# Replacements in a minibinder against a Kutzneria helix-turn-helix domain protein

The binder covers a mostly helical surface of a Kutzneria helix-turn-helix domain protein, where leucines, valines and alanine lie among charged arginines and glutamates. It has 67 residues and meets this surface with its second and third helices.

Target sequence: MHESRDTESATFGALADPSRRAVLRLLSEHPELTASQIAAGFHHIGRTAVSTHLRILREAGLVQERRQGRFRLYSLRTRPVEEAVTVLSRLVTTHRHQPHHRVEQPIRLTGG

Starting binder: MEELIKEIEKGIEELEKINSETAEIVRTLSIIFMYPYRKYGKYSERIERILKLLKEIFKELIEELQQ

The two are predicted to dock like this:
């Protein structure tokens, strides 16, 4: 029915771009920003590219848009990002396989 | 919480050396969740739990890429 796997793929696809990651970091520092304000925060990302990045981020559920008069204000949606961290944690640890057929700890802790 | 933040910051530094897209994504997520604490001193059990998960992700990624 609903697809947490679709959300997962969209989330990581949205995070795969350095400019989109930079937009998310900027939004983490501010409650809400317009697209013009976001573009003003970067020298290498033009306004059209910012609008495209925001659309992709919004479609992935990582950013929300709120209308204030004629302006559109963007902010982070932290819960889908929390969910992405949880999923990533499981993928990294579970997919790697448990080294249970390996001897216990791979590294001696007394190296010092 | 301060120890956890220091561990995350160390992990971010280590992941920078790896130059991997996954590492960059994990760093971005870590910054997003650390910001409320670093800027405003806001603590929540939920954010702490997420940061602990990120720490585990750092450990696994560093191990995986060093193999």
């Amino acid at each position: 029915m609903h697809e947490s796997r679709d959300t997962e793929s969209a989330t990581f696809g949205a995070l795969a771009d350095p400019s989109r990651r930079a937009v998310l970091r900027l939004l983490s520092e501010h409650p809400e920003l317009t697209a013009s304000q976001i573009a003003a925060g970067f020298h290498h990302i033009g306004r059209t590219a910012v609008s495209t990045h925001l659309r992709i981020l919004r479609e992935a559920g990582l950013v929300q848009e709120r209308r204030q008069g004629r302006f559109r204000l963007y902010s982070l949606r932290t819960r889908p990002v929390e969910e992405a961290v949880t999923v990533l944690s499981r993928l990294v640890t579970t997919h790697r396989h448990q080294p249970h057929h390996r001897v216990e700890q791979p590294i001696r802790l007394t190296g010092g | 919480m301060e120890e956890l933040i220091k561990e995350i910051e160390k992990g971010i530094e280590e992941l920078e050396k790896i130059n991997s897209e996954t590492a960059e994504i994990v760093r971005t997520l870590s910054i997003i969740f650390m910001y409320p604490y670093r800027k405003y001193g806001k603590y929540s059990e939920r954010i702490e739990r997420i940061l602990k998960l990120l720490k585990e992700i750092f450990k696994e990624l560093i191990e995986e890429l060093q193999q």

All structures and binding outcomes here are computed, and none has been checked by experiment. Each mutant is compared with the parent sequence, the best design so far, and only improvements are carried forward.

## p.Pro36Arg

Binder Pro36, in helix 2, has no steady target contact. Is p.Pro36Arg an improvement on the parent sequence?

Prediction: Yes, an improvement, and it is carried forward. Arg36 hydrogen-bonds to target Thr78, though freeing the helix of a proline may matter more than that bond.

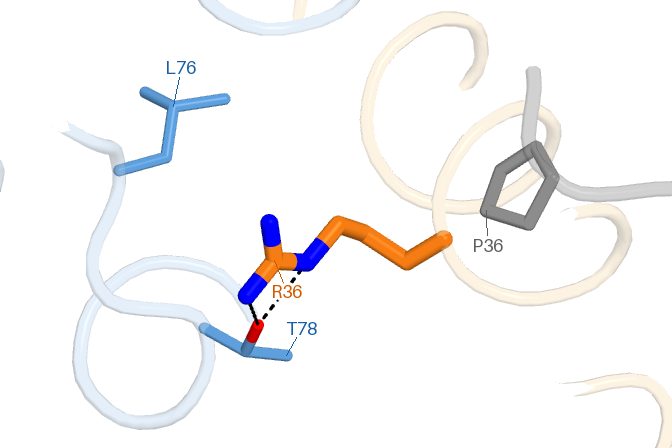
p.Pro36Arg, with the old side chain gray, the new one orange, and target Leu76 and Thr78 blue. Each close-up shows one of several predicted models, with close polar atoms joined by dashes; the text follows the consensus of the predictions, so the two can differ.

## p.Glu21Leu

Binder Glu21, in helix 2, rests against target Ala16. For binding, is p.Glu21Leu one to keep or toss?

Prediction: Keep; binding improves, and Leu21 joins the parent sequence. It still touches target Ala16, whose methyl group probably suits a nonpolar neighbor better than a charged one.

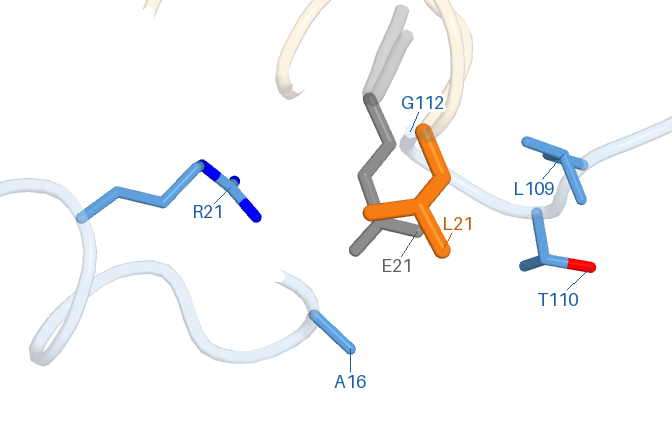
p.Glu21Leu with target Ala16 and Arg21.

## p.Glu56Asp

Binder Glu56, in helix 3, grazes target Arg96. Which way does binding move with p.Glu56Asp?

Prediction: Nowhere; it stays about level. The shorter aspartate has no steady target contact, suggesting that the original touch contributes little.

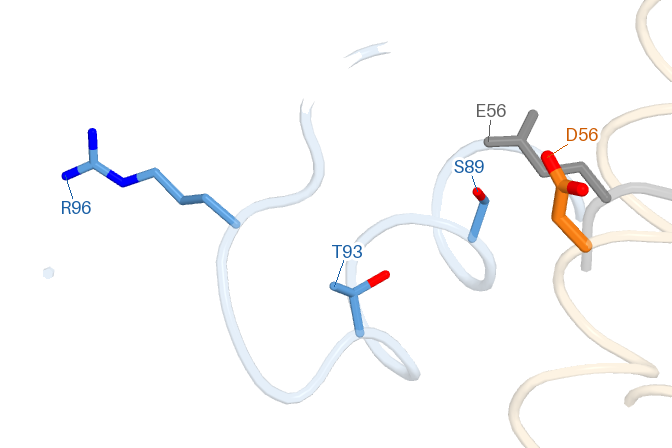
p.Glu56Asp with target Ser89, Thr93 and Arg96.

## p.Leu29Tyr

Binder Leu29, in helix 2, nestles among target Leu15, Val81, Ala84 and Val85. What is the expected outcome of p.Leu29Tyr?

Prediction: Probably much weaker binding. The mutant cannot be placed reliably on the target, so its contacts are unknown. Tyrosine may be too large and polar for this hydrophobic site.

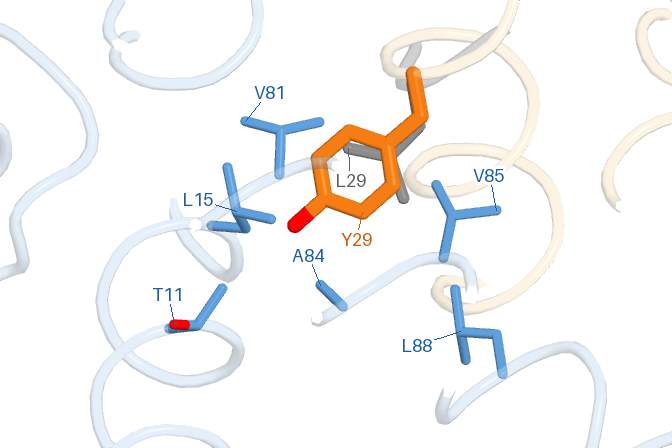
p.Leu29Tyr with target Leu15, Val81, Ala84 and Val85.

## p.Leu54Tyr

Binder Leu54, in helix 3, touches target Val85. Would p.Leu54Tyr compromise the binder's hold?

Prediction: Yes, it likely would. Tyr54 reaches target Ala84, Val85 and Leu88, but the binder shifts, and its Leu21 and Leu29 lose target Ala16 and Val81, respectively. The larger ring seems to fit only at the expense of packing elsewhere.

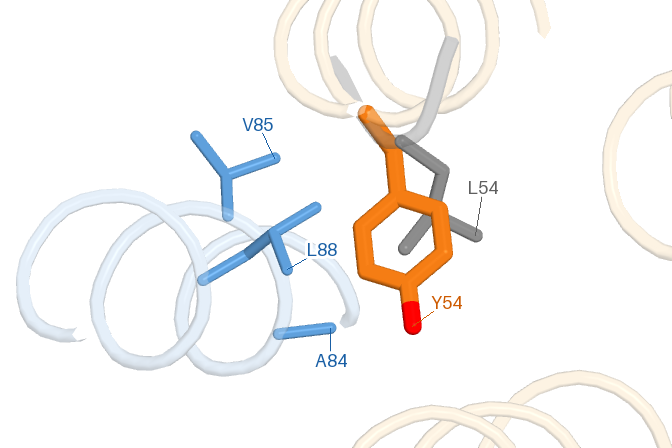
p.Leu54Tyr with target Ala84, Val85 and Leu88, the old binder overlaid on the new pose.

## p.Arg36Gly

In the parent sequence, binder Arg36 now lies against target Ser28 and Leu76. Does p.Arg36Gly raise predicted affinity?

Prediction: No, affinity is about unchanged. Gly36 only brushes target Thr78, and the binder shifts. Since glycine does about as well, the earlier gain may come mainly from removing proline.

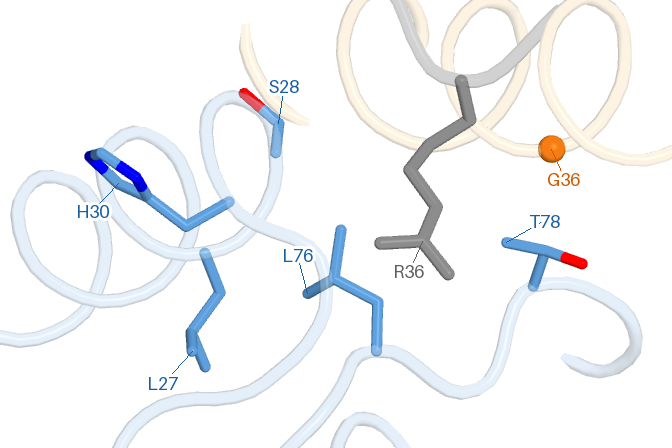
p.Arg36Gly with target Ser28, Leu76 and Thr78.

## p.Leu21Lys

Binder Leu21 touches target Ala16. Does p.Leu21Lys improve on the parent sequence?

Prediction: No, it is a step backward. Lys21 keeps that contact, but binder Thr28 loses its hydrogen bond to target Arg25. Both glutamate and lysine trail leucine, suggesting that either charge is unwelcome here.

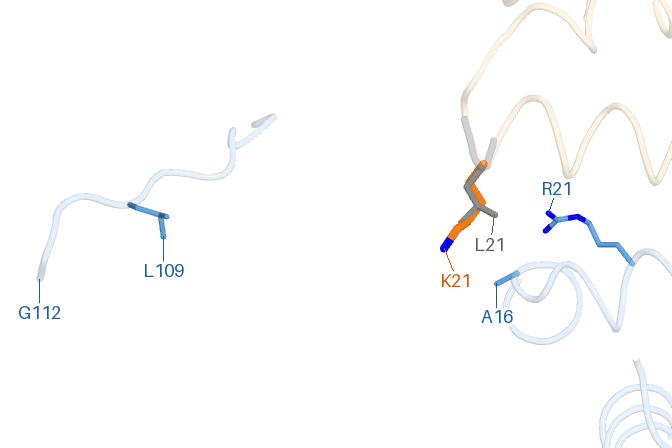
p.Leu21Lys with target Ala16 and Arg21.

## p.Glu64Leu

Binder Glu64, in helix 3, just reaches target His95. Keep or toss p.Glu64Leu?

Prediction: Either; binding is essentially unaffected, so the parent sequence stands. Leu64 finds no steady partner and probably lies too far out to add packing.

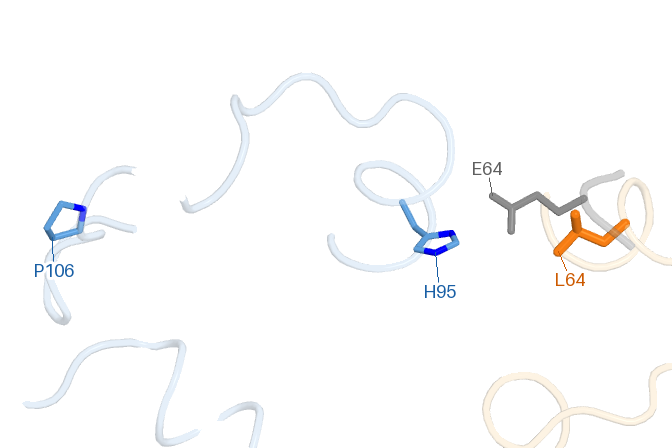
p.Glu64Leu with target His95 and Pro106.

## p.Ile31Leu and p.Leu54Tyr

Binder Ile31, in helix 2, leans on target Arg25, and binder Leu54 on target Val85. Which way does binding move with p.Ile31Leu plus p.Leu54Tyr?

Prediction: Downward. Leu31 adds target Ser28, Tyr54 adds target Ala84 and Leu88, and the binder shifts. The contacts lost resemble those lost with p.Leu54Tyr alone, making tyrosine the likelier cause.

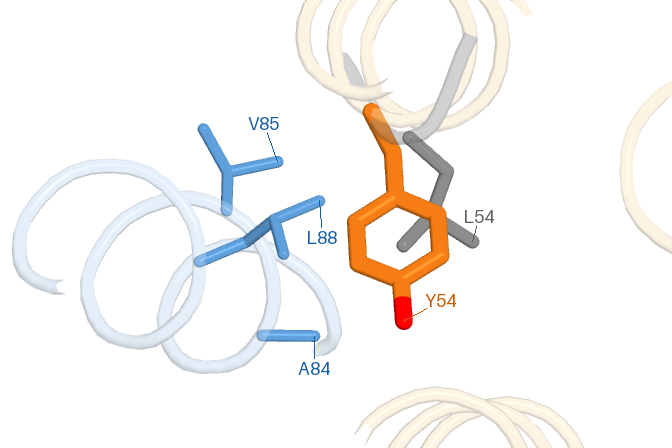
p.Leu54Tyr with target Ala84, Val85 and Leu88, the old binder overlaid on the new pose.

## p.Ile57Leu

Binder Ile57, in helix 3, meets target Val85, Leu88 and Ser89. What outcome is expected of p.Ile57Leu?

Prediction: Probably unchanged binding. Leu57 trades target Val85 for Val92, apparently an even exchange of nonpolar contacts.

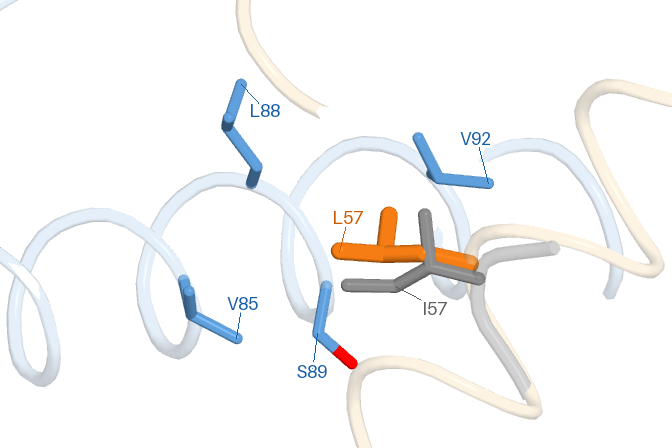
p.Ile57Leu with target Val85, Leu88, Ser89 and Val92.

## p.Ile25Phe

Binder Ile25, in helix 2, sits against target Phe12 and Leu15. Would p.Ile25Phe loosen the binder's hold?

Prediction: Yes, probably. Phe25 keeps both partners and adds target Ala16, but binder Leu21 loses that alanine, and binder Leu53 loses target Ser89. The ring may crowd its neighbors.

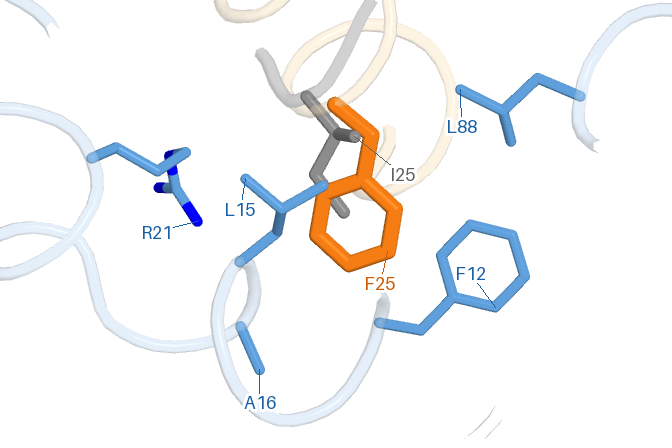
p.Ile25Phe with target Phe12, Leu15 and Ala16.

## p.Leu21Ile and p.Glu56Pro

Binder Leu21 contacts target Ala16, while binder Glu56 skims target Arg96. Do p.Leu21Ile and p.Glu56Pro together raise predicted affinity?

Prediction: No, they reduce it. Ile21 retains target Ala16, and Pro56 grazes target Val92. These contacts explain little. Proline may disturb helix 3, but neither replacement is tested alone.

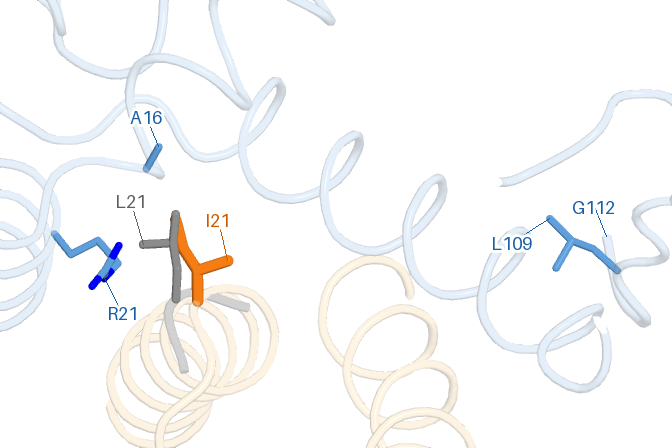
p.Leu21Ile with target Ala16 and Arg21.

## p.Arg46Tyr

Binder Arg46, in helix 3, forms a salt bridge with target Glu82 and lies against the like-charged target Arg79. Is p.Arg46Tyr an improvement?

Prediction: No, a step backward. Tyr46 touches and hydrogen-bonds to target Glu82, while binder Leu53 loses target Thr86 and Ser89. The salt bridge seems to outweigh the nearby repulsion.

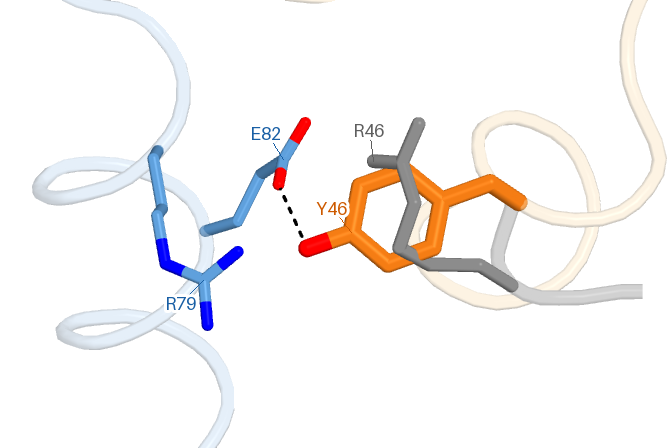
p.Arg46Tyr with target Arg79 and Glu82.

## p.Phe33Leu and p.Glu60Ile

Binder Phe33, in helix 2, touches target Glu82. Binder Glu60, in helix 3, touches target Val92 and forms a salt bridge with target Arg96. Keep or toss p.Phe33Leu with p.Glu60Ile?

Prediction: Keep; binding improves greatly, and both enter the parent sequence. Leu33 meets target Val81 and Glu82, while Ile60 keeps target Val92 without the salt bridge. Binder Arg36 gains hydrogen bonds to the backbone of target Leu27 and Ser28, and binder Tyr37 gains one to target Glu82. Helix 2 may seat better, but the credit cannot be divided between the replacements.

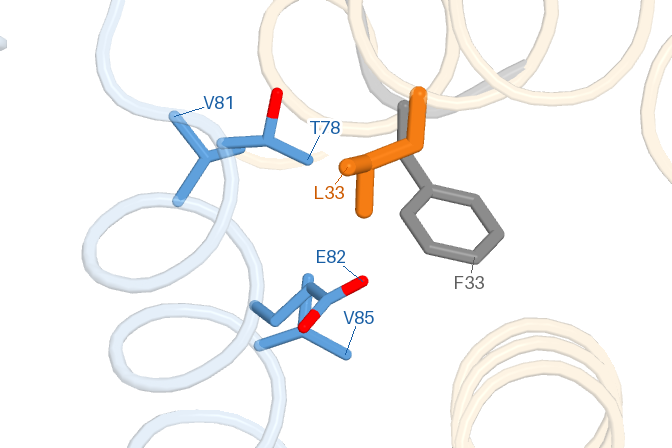
p.Phe33Leu with target Thr78, Val81, Glu82 and Val85.

## p.Ile60Thr

Binder Ile60 rests on target Val92. Which way does p.Ile60Thr move binding?

Prediction: Nowhere much. Thr60 touches target Val92 and Arg96, so this position apparently does not need a fully nonpolar side chain.

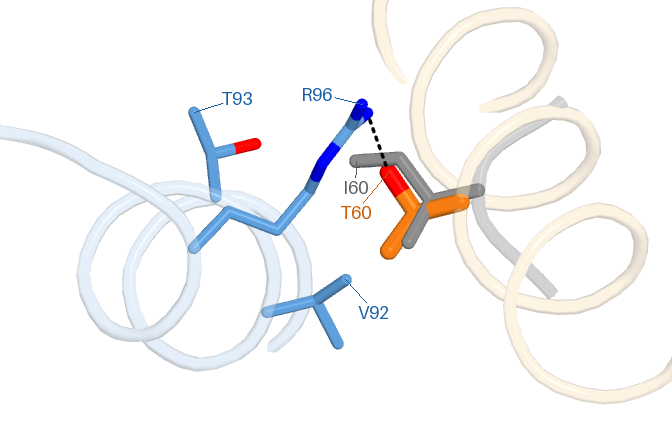
p.Ile60Thr with target Val92, Thr93 and Arg96.

## p.Tyr35Val

Binder Tyr35, in helix 2, covers target Ser28 and Glu29. What is expected of p.Tyr35Val?

Prediction: Probably unchanged binding. Val35 keeps both contacts, and binder Lys39 gains a hydrogen bond to the backbone of target Glu29. The ring appears dispensable.

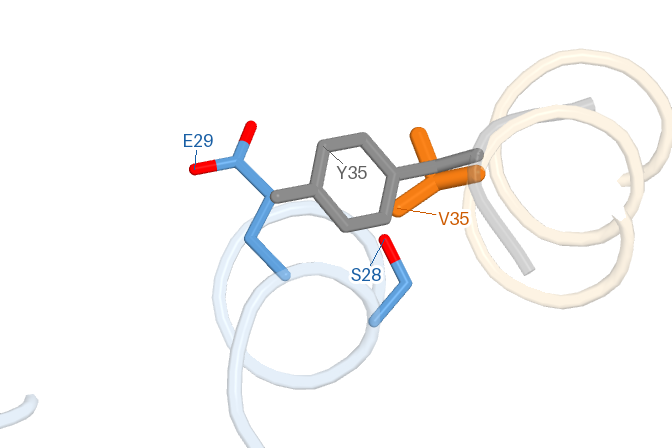
p.Tyr35Val with target Ser28 and Glu29.

## p.Leu21Phe

Binder Leu21 still meets target Ala16. Would p.Leu21Phe compromise the hold?

Prediction: Unlikely; the hold stays about the same. Phe21 keeps that contact, although binder Thr28 and Arg36 lose hydrogen bonds. Nonpolar character seems to matter more than shape here.

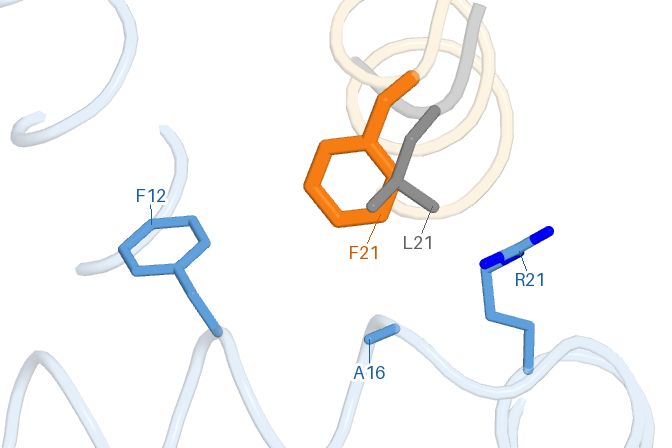
p.Leu21Phe with target Phe12, Ala16 and Arg21.

## p.Ile50Glu

Binder Ile50, in helix 3, lies against target Glu82. Does p.Ile50Glu raise predicted affinity?

Prediction: No, it reduces affinity sharply. Glu50 puts a negative charge against target Glu82. The binder shifts, and its Thr28, Ile31 and Ile32 lose contacts with target Arg25. Charge repulsion is the likely cause.

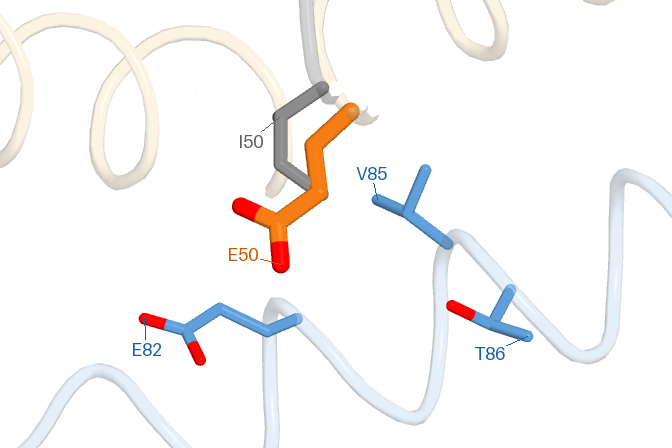
p.Ile50Glu with target Glu82, Val85 and Thr86.

## p.Arg36Thr and p.Leu54Asn

Binder Arg36 hydrogen-bonds to target Thr78 and the backbone of target Leu27, Ser28 and His30, and rests on target Ser28 and Leu76. Binder Leu54 touches target Val85. Do p.Arg36Thr and p.Leu54Asn improve on the parent sequence?

Prediction: No, they are a large step backward. Thr36 touches only target Thr78, Asn54 scarcely reaches target Val85, and the binder shifts. Lost hydrogen bonds and lost nonpolar packing may both contribute, though glycine's adequacy at position 36 in an earlier parent sequence cautions against blaming threonine alone.

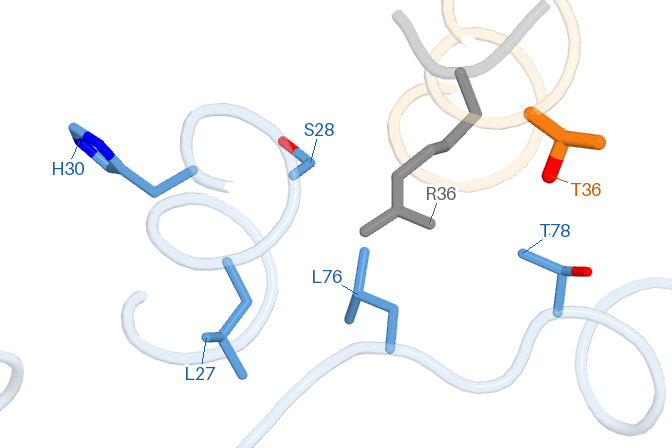
p.Arg36Thr with target Leu27, Ser28, His30, Leu76 and Thr78.

## The resulting binder

The best design carries p.Glu21Leu, p.Phe33Leu, p.Pro36Arg and p.Glu60Ile. It is predicted to bind far better than the starting binder, with a confidently modelled interface.

Final binder: MEELIKEIEKGIEELEKINSLTAEIVRTLSIILMYRYRKYGKYSERIERILKLLKEIFKILIEELQQ

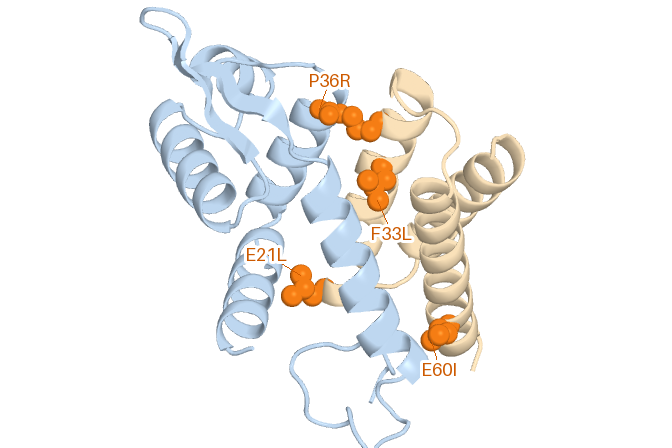
The final complex, with the target pale blue, the binder pale orange and the side chains that differ from the start as orange spheres.

## What this target wants from a binder

The predictions favor medium-sized aliphatic side chains in the core of the interface: binder Ile25 against target Phe12 and Leu15, and binder Leu29 and Leu54 around target Val85. Binder Ile32 also packs broadly, though it is never varied. Binder position 21 prefers a nonpolar residue, such as leucine or phenylalanine, beside target Ala16. Binder Leu33 and Ile60 are favored as a pair, with threonine doing about as well at 60.

Near target Glu82, the predictions favor a positive binder Arg46 and an uncharged binder Ile50. Binder Arg36 offers hydrogen bonds, though avoiding proline there may matter more. Binder positions 35, 56, 57 and 64 tolerate the single replacements tried.

In the binder, the predictions argue against aromatic rings at 25, 29 and 54, either charge at 21, a negative charge at 50, giving up the salt bridge at 46 and, less certainly, proline at 56.